Engineer: What is the target, and where does the binder sit on it?

Analyst: It is a phage terminase small subunit from Hyphomicrobiales, possibly just one domain of it. The binder, a nanobody, is modelled against a mostly helical surface with adjoining loops. All structures and outcomes here are computed, and none has been checked by experiment.

Engineer: This is the target sequence: MVAGTAAVAAVPRAPTWLSADAKAEWRRVAPILVERDILTEADLGTLESYATSTGVVREAQRAISRDGLIIETSDGPKRHPAFGMMNAAMTTARLCAAELGLTPVSRSRPTVRTDAPADDDSPLNVR

And this is the starting nanobody: DVQLVESGGGLVQPGGSLRLSCAASESIFRGSTMAWYRQGPGEQRELVAVISPNGIADYADSVKGRFTISRDNAKNMVYLLMSNLRPEDTAVYYCNRLGGDPWGQGTQVTVSS

Modelled complex:
Amino acid sequence: MVAGTAAVAAVPRAPTWLSADAKAEWRRVAPILVERDILTEADLGTLESYATSTGVVREAQRAISRDGLIIETSDGPKRHPAFGMMNAAMTTARLCAAELGLTPVSRSRPTVRTDAPADDDSPLNVR
Amino acid sequence: DVQLVESGGGLVQPGGSLRLSCAASESIFRGSTMAWYRQGPGEQRELVAVISPNGIADYADSVKGRFTISRDNAKNMVYLLMSNLRPEDTAVYYCNRLGGDPWGQGTQVTVSS
Repeated sequence: MVAGTAAVAAVPRAPTWLSADAKAEWRRVAPILVERDILTEADLGTLESYATSTGVVREAQRAISRDGLIIETSDGPKRHPAFGMMNAAMTTARLCAAELGLTPVSRSRPTVRTDAPADDDSPLNVR
Repeated sequence: DVQLVESGGGLVQPGGSLRLSCAASESIFRGSTMAWYRQGPGEQRELVAVISPNGIADYADSVKGRFTISRDNAKNMVYLLMSNLRPEDTAVYYCNRLGGDPWGQGTQVTVSS
């Protein structure tokens, strides 16, 4: 008995507290994970962290685009204060995506069919 | 109608500490990266600190190591703990979501010997 390891049957709703950007990403990826039968209740925290971090990246990028990457201050030009947060959120999103199986490398493996009738214990195995 | 209320400012000596508070409406706060800005006399408003919904914080170089931003998501509150204050920290301090509009009244911080 391992609670939380069975794949969820339906696409979970995005938590209401997520930003619009975070909800958009949740709604894009959650159906994919459910269709692949790989999203469990235990993965919902990781999915939440993934969506949140993607939202933060988009928020920070908009602010930097509006303000400029280099900001004039009394001590001279400085990098935008949100730049470090954006990089941290990008890293978190990447790590969460890998844990969820969303990376291109994990999807590029050849698919191997294993449900052929020859899987039974019968001595017959080649025709 | 009031969306952002900053408080906690005051007159403090160099080296002193203050803790600013910001009460934000849910529509501004929920799911947003929150920020503190400041505007000194005759200067442009500048970003000082940010904090993401899940607690990732960052700071302008001028305040790193002296200021700490925090948030209470249950209360829609943002805080700025300012330590080792310097005269150049004198400004009106504002909170908002990152890149946000409109602005509250702000809270005045004056650091003077």

Numbering runs sequentially along each chain, with no antibody scheme. The first step is N54E, in CDR2. What happens?

Analyst: The binder's Asn54 only grazes the target's Thr52 and Ser53. The replacement underperforms the start by a wide margin in silico, and no reliable pose emerges. Glutamate's extra length or its charge may be unwelcome at this edge.

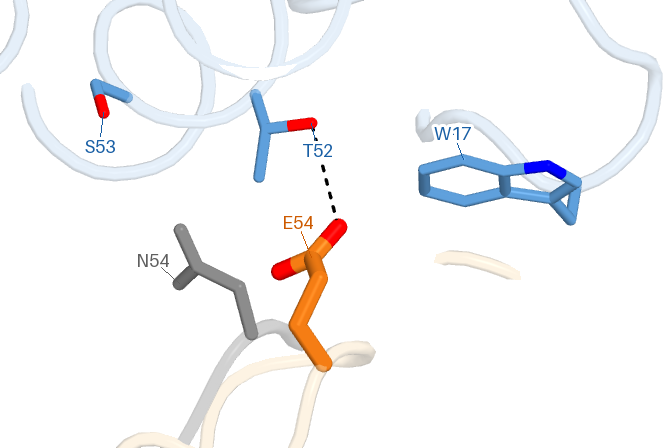
N54E beside the target's Trp17, Thr52 and Ser53, with the old side chain gray, the new one orange and target residues blue. Here and below, any dashes link polar atoms that lie close in one sampled model; only those that persist from model to model count as bonds in the text.

Engineer: What about L98V, in CDR3?

Analyst: Leu98 rests against the target's Glu59 and Ala63. In silico, valine underperforms badly, leaving the binder without a convincing placement. Being shorter, it probably cannot reach that helix as leucine does.

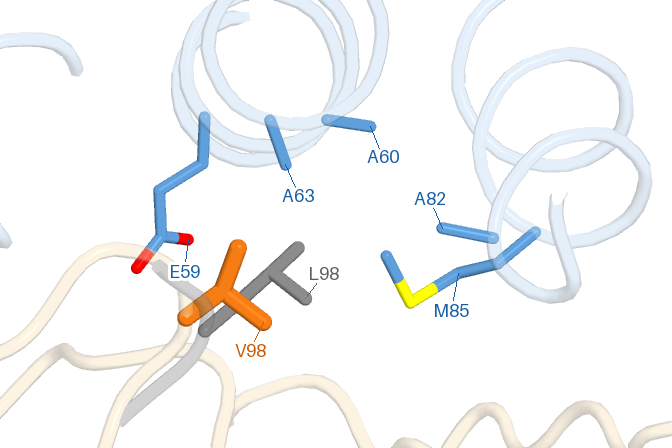
L98V with the target's Glu59, Ala60 and Ala63.

Engineer: And T33V, in CDR1?

Analyst: Thr33 lies against the target's Met85 and hydrogen-bonds to its Glu59 through both backbone and side chain. This step outperforms the start in silico and becomes the running best. Val33 keeps the backbone bond and packs against the target's Val56, Glu59 and Met85, although the binder's Asp58 stops packing on Met85. Valine has threonine's shape with a methyl for the hydroxyl, so nonpolar contact seems worth more here than the lost hydrogen bond.

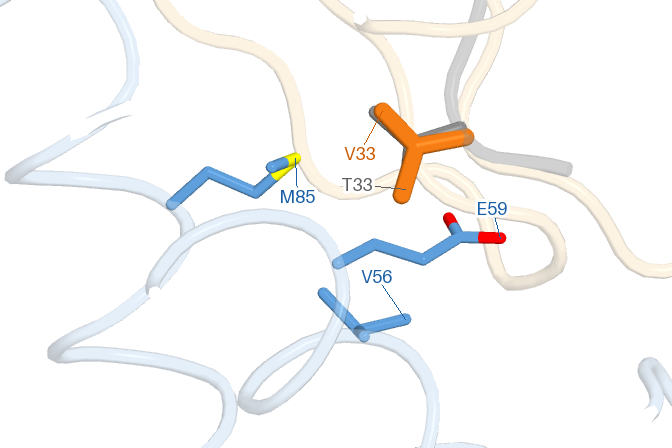
T33V with the target's Val56, Glu59 and Met85.

Engineer: With Val33 carried forward, how does G99E fare in CDR3?

Analyst: Gly99 just brushes the target's Arg66. Glutamate heavily underperforms the running best in silico. The binder adopts a different pose, with Glu99 against the target's Arg79 and Phe83 and salt-bridged to Arg79. The original arrangement may not accommodate this side chain, and a salt bridge in another pose does not make up for it.

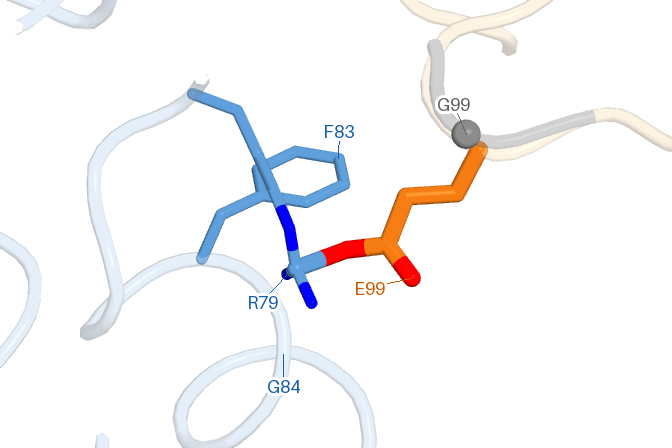
G99E with the target's Arg79, Phe83 and Gly84.

Engineer: What does V33L do?

Analyst: Val33 is nestled among the target's Val56, Glu59 and Met85, with its backbone bonded to Glu59. Leucine underperforms sharply in silico, and the pose becomes uncertain. Since threonine and valine both fit, the space probably calls for a small side chain branched near the backbone.

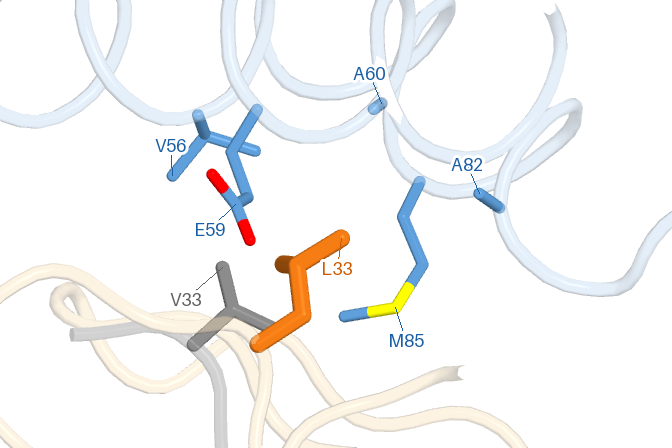
V33L with the target's Val56, Glu59 and Met85.

Engineer: How about S52T, in CDR2?

Analyst: The binder's Ser52 sits against the target's Val56 and Met85. With threonine, the design underperforms greatly in silico and has no dependable pose. The added methyl may crowd a close fit.

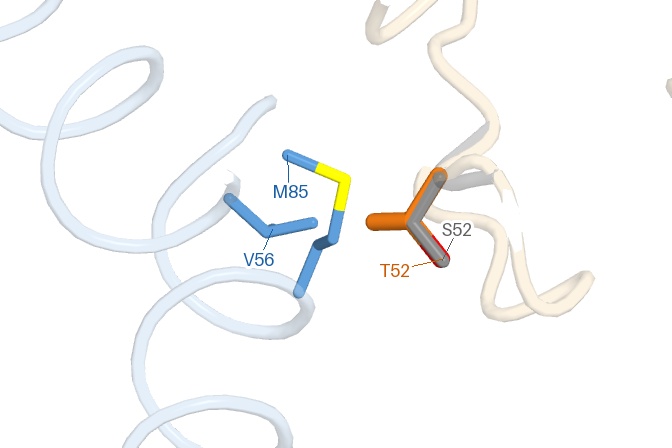
S52T with the target's Val56 and Met85.

Engineer: And L98F?

Analyst: In the running best, Leu98 contacts the target's Ala63. Phenylalanine underperforms by a long way in silico, with no trustworthy pose. Valine fares similarly, which suggests that leucine's particular length and shape matter more than hydrophobicity alone.

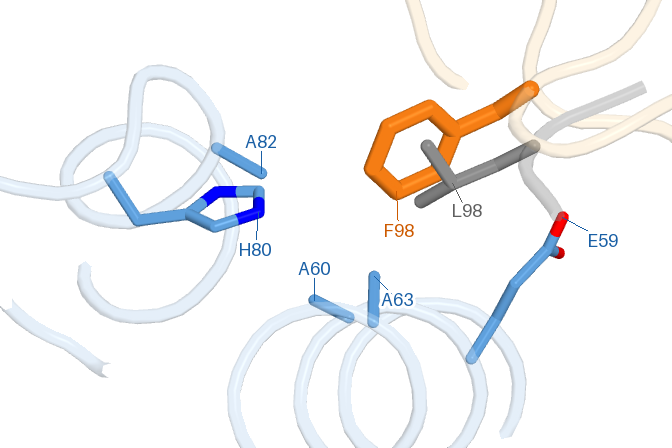
L98F with the target's Glu59, Ala63 and His80.

Engineer: What comes of Y59E, in CDR2?

Analyst: The binder's Tyr59 makes only glancing contact with the target's Pro81. The replacement underperforms in silico. The new glutamate has no lasting contact with the target, and its neighbors suffer: Asp58 loses its packing on the target's Pro81 and its bond to the Met85 backbone, while Asp61 leaves the target's Lys78. The tyrosine may be holding this stretch of the binder in position.

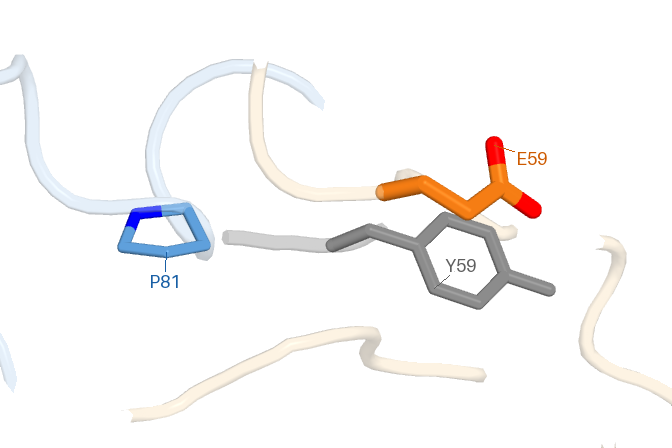
Y59E with the target's Pro81.

Engineer: What about N54T?

Analyst: Asn54 still lightly touches the target's Thr52 and Ser53. In silico, threonine roughly matches the running best, so it is not carried forward. It just skims the target's Thr52. This peripheral position apparently accepts a small neutral residue more readily than glutamate.

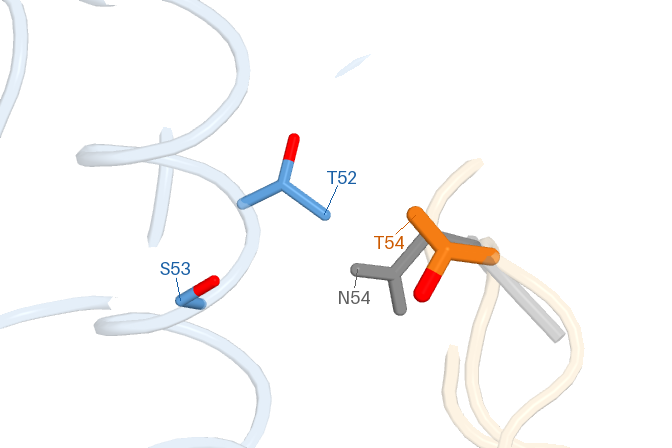
N54T with the target's Thr52 and Ser53.

Engineer: And S32Y, in CDR1?

Analyst: Ser32 has only faint contact with the target's Glu59. Tyrosine outperforms in silico, joining Val33 in the new running best. Tyr32 packs against the target's Ser19 and Glu59 and hydrogen-bonds to the backbone of its Ala20. The binder's Lys64 also no longer lies near the target's like-charged Arg79. The likely gain is that a long aromatic side chain with a polar tip spans a gap serine cannot.

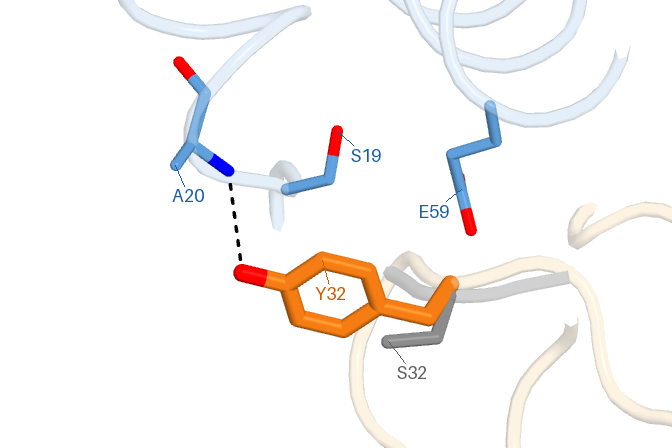
S32Y with the target's Ser19, Ala20 and Glu59.

Engineer: How does G99E behave with Tyr32 present?

Analyst: Gly99 remains at the fringe of the target's Arg66. Once more the replacement underperforms severely in silico. The pose changes, and Glu99 again lies on the target's Phe83 and forms a salt bridge with its Arg79. Tyr32 appears insufficient to hold the original arrangement.

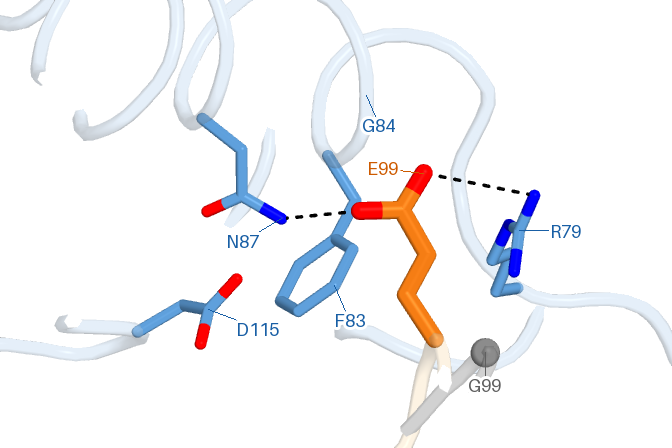
G99E with the target's Arg79, Phe83 and Gly84.

Engineer: And L98V on this background?

Analyst: Leu98 still leans on the target's Ala63. The design underperforms markedly in silico and yields no credible pose. The added CDR1 contacts do not seem to compensate for leucine's lost reach.

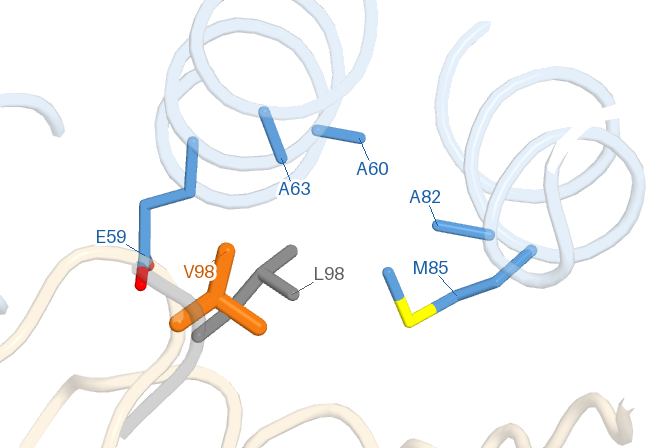
L98V with the target's Glu59, Ala60 and Ala63.

Engineer: What does G99M give?

Analyst: Gly99, as before, scarcely meets the target's Arg66. Methionine underperforms in silico, though less than glutamate. It packs along the target's Arg62, Ala63 and Arg66, but the binder's Asp61 loses its salt bridge to the target's Lys78. Both replacements here suggest that glycine's small size or flexibility helps the whole binder seat itself.

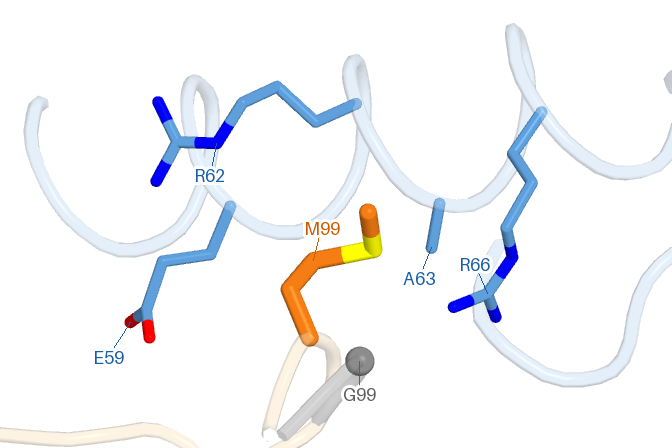
G99M with the target's Arg62, Ala63 and Arg66.

Engineer: What about D58T, in CDR2?

Analyst: Asp58 lies against the target's Pro81 and Gly84 and hydrogen-bonds to the backbone of Gly84 and Met85. In silico, threonine underperforms by a large margin. It touches Gly84 and Met85 without those bonds. The binder's Leu98 regains the target's Glu59, but Tyr32, Val50 and Ser52 lose their packing on the target's Glu59, Ala82 and Val56, respectively. A carboxylate suits the exposed backbone amides near the start of a helix, so Asp58 probably anchors the wider interface.

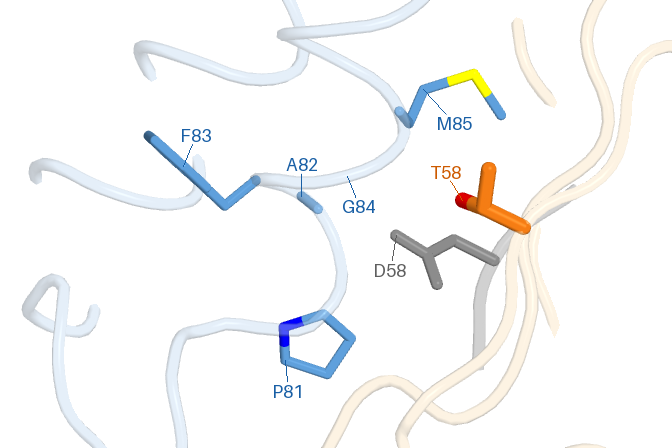
D58T with the target's Pro81, Gly84 and Met85.

Engineer: How does S52T do alongside Tyr32?

Analyst: The binder's Ser52 is still tucked against the target's Val56 and Met85. Threonine again underperforms substantially in silico. This time there is a pose, and it keeps both contacts, but the binder's Val50 comes off the target's Ala82, and the binder's Ile56 comes off Met85. The binder's Lys64 also moves back near the target's Arg79. The methyl may be wedging the surfaces apart.

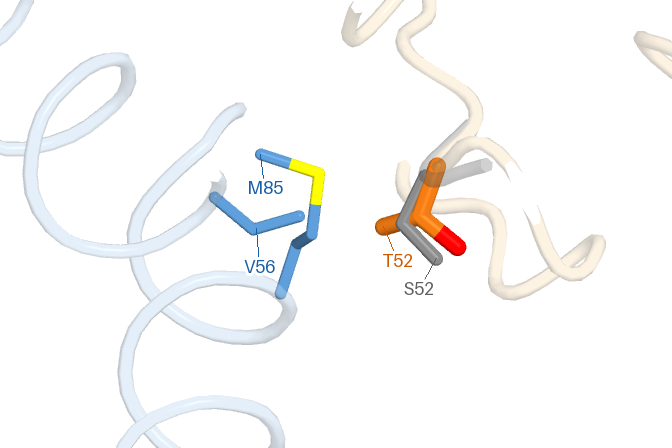
S52T with the target's Val56 and Met85.

Engineer: And I56T, in CDR2?

Analyst: The binder's Ile56 covers part of the target's Met85. This step underperforms in silico. Threonine still touches Met85, but the salt bridge from the binder's Asp61 to the target's Lys78 goes, and the binder's Lys64 approaches the target's Arg79. A smaller, more polar residue is plausibly a poorer partner for methionine, though the local contact does not explain those distant changes.

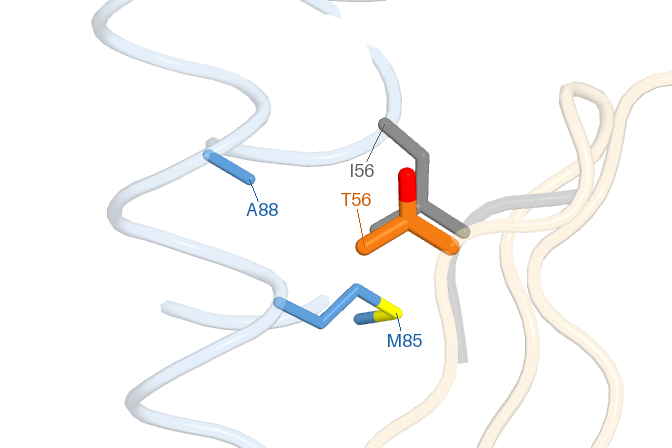
I56T with the target's Met85 and Ala88.

Engineer: What happens with G31I, in CDR1?

Analyst: Gly31 passes lightly by the target's Trp17, Ser19 and Glu59. Isoleucine underperforms drastically in silico. It packs on Trp17 and Ser19, and the binder's Asp58 regains the target's Met85. However, Tyr32 loses its bond to the target's Ala20, and Asp61 its salt bridge to the target's Lys78. Glycine may permit the loop shape that aims Tyr32.

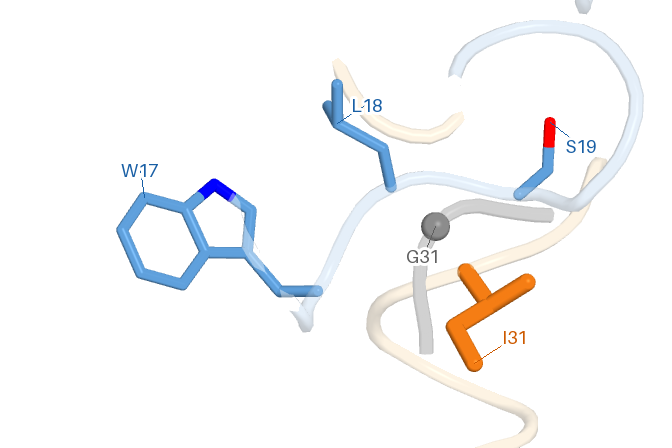
G31I with the target's Trp17, Leu18 and Ser19.

Engineer: Which design is best overall?

Analyst: The one carrying T33V and S32Y. It far outperforms the start in silico, and its interface is predicted with confidence.

Its sequence is: DVQLVESGGGLVQPGGSLRLSCAASESIFRGYVMAWYRQGPGEQRELVAVISPNGIADYADSVKGRFTISRDNAKNMVYLLMSNLRPEDTAVYYCNRLGGDPWGQGTQVTVSS

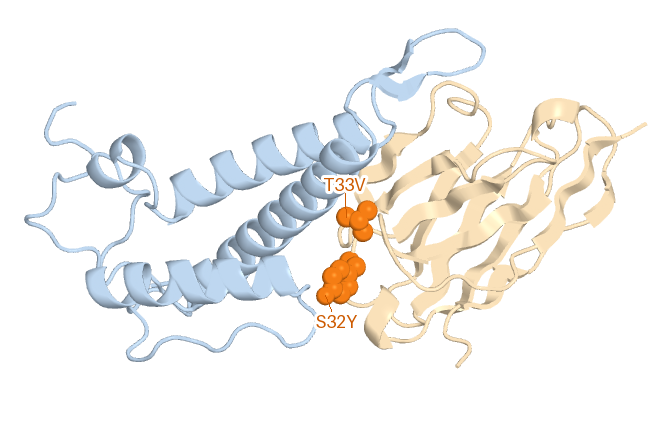
The final complex, with the target pale blue, the binder pale orange and the side chains changed by S32Y and T33V as orange spheres.

Engineer: So what does this target want from a binder?

Analyst: The predictions favor a snug, largely nonpolar fit around the target's Val56 and Met85. On the binder, that means a small branched hydrophobic residue at 33, serine at 52 and isoleucine at 56. They also favor tyrosine at 32 to reach the target's Ala20 backbone, aspartate at 58 to bond to the backbone of its Gly84 and Met85, and leucine at 98 against its Ala63.

Further modelled support comes from positions left unvaried. The binder's Arg30 meets the target's Trp17, Leu47 and Ala60 meet its Pro81, Val50 meets its Ala82 and Met85, Pro53 meets its Thr52 and Val56, and Asp61 pairs with its Lys78.

The predictions argue against extra bulk at binder positions 33 and 52, resizing Leu98, and glutamate at 54, 59 or 99. They also favor keeping Gly31 and Gly99, where larger side chains gain local contacts at the expense of the fit elsewhere.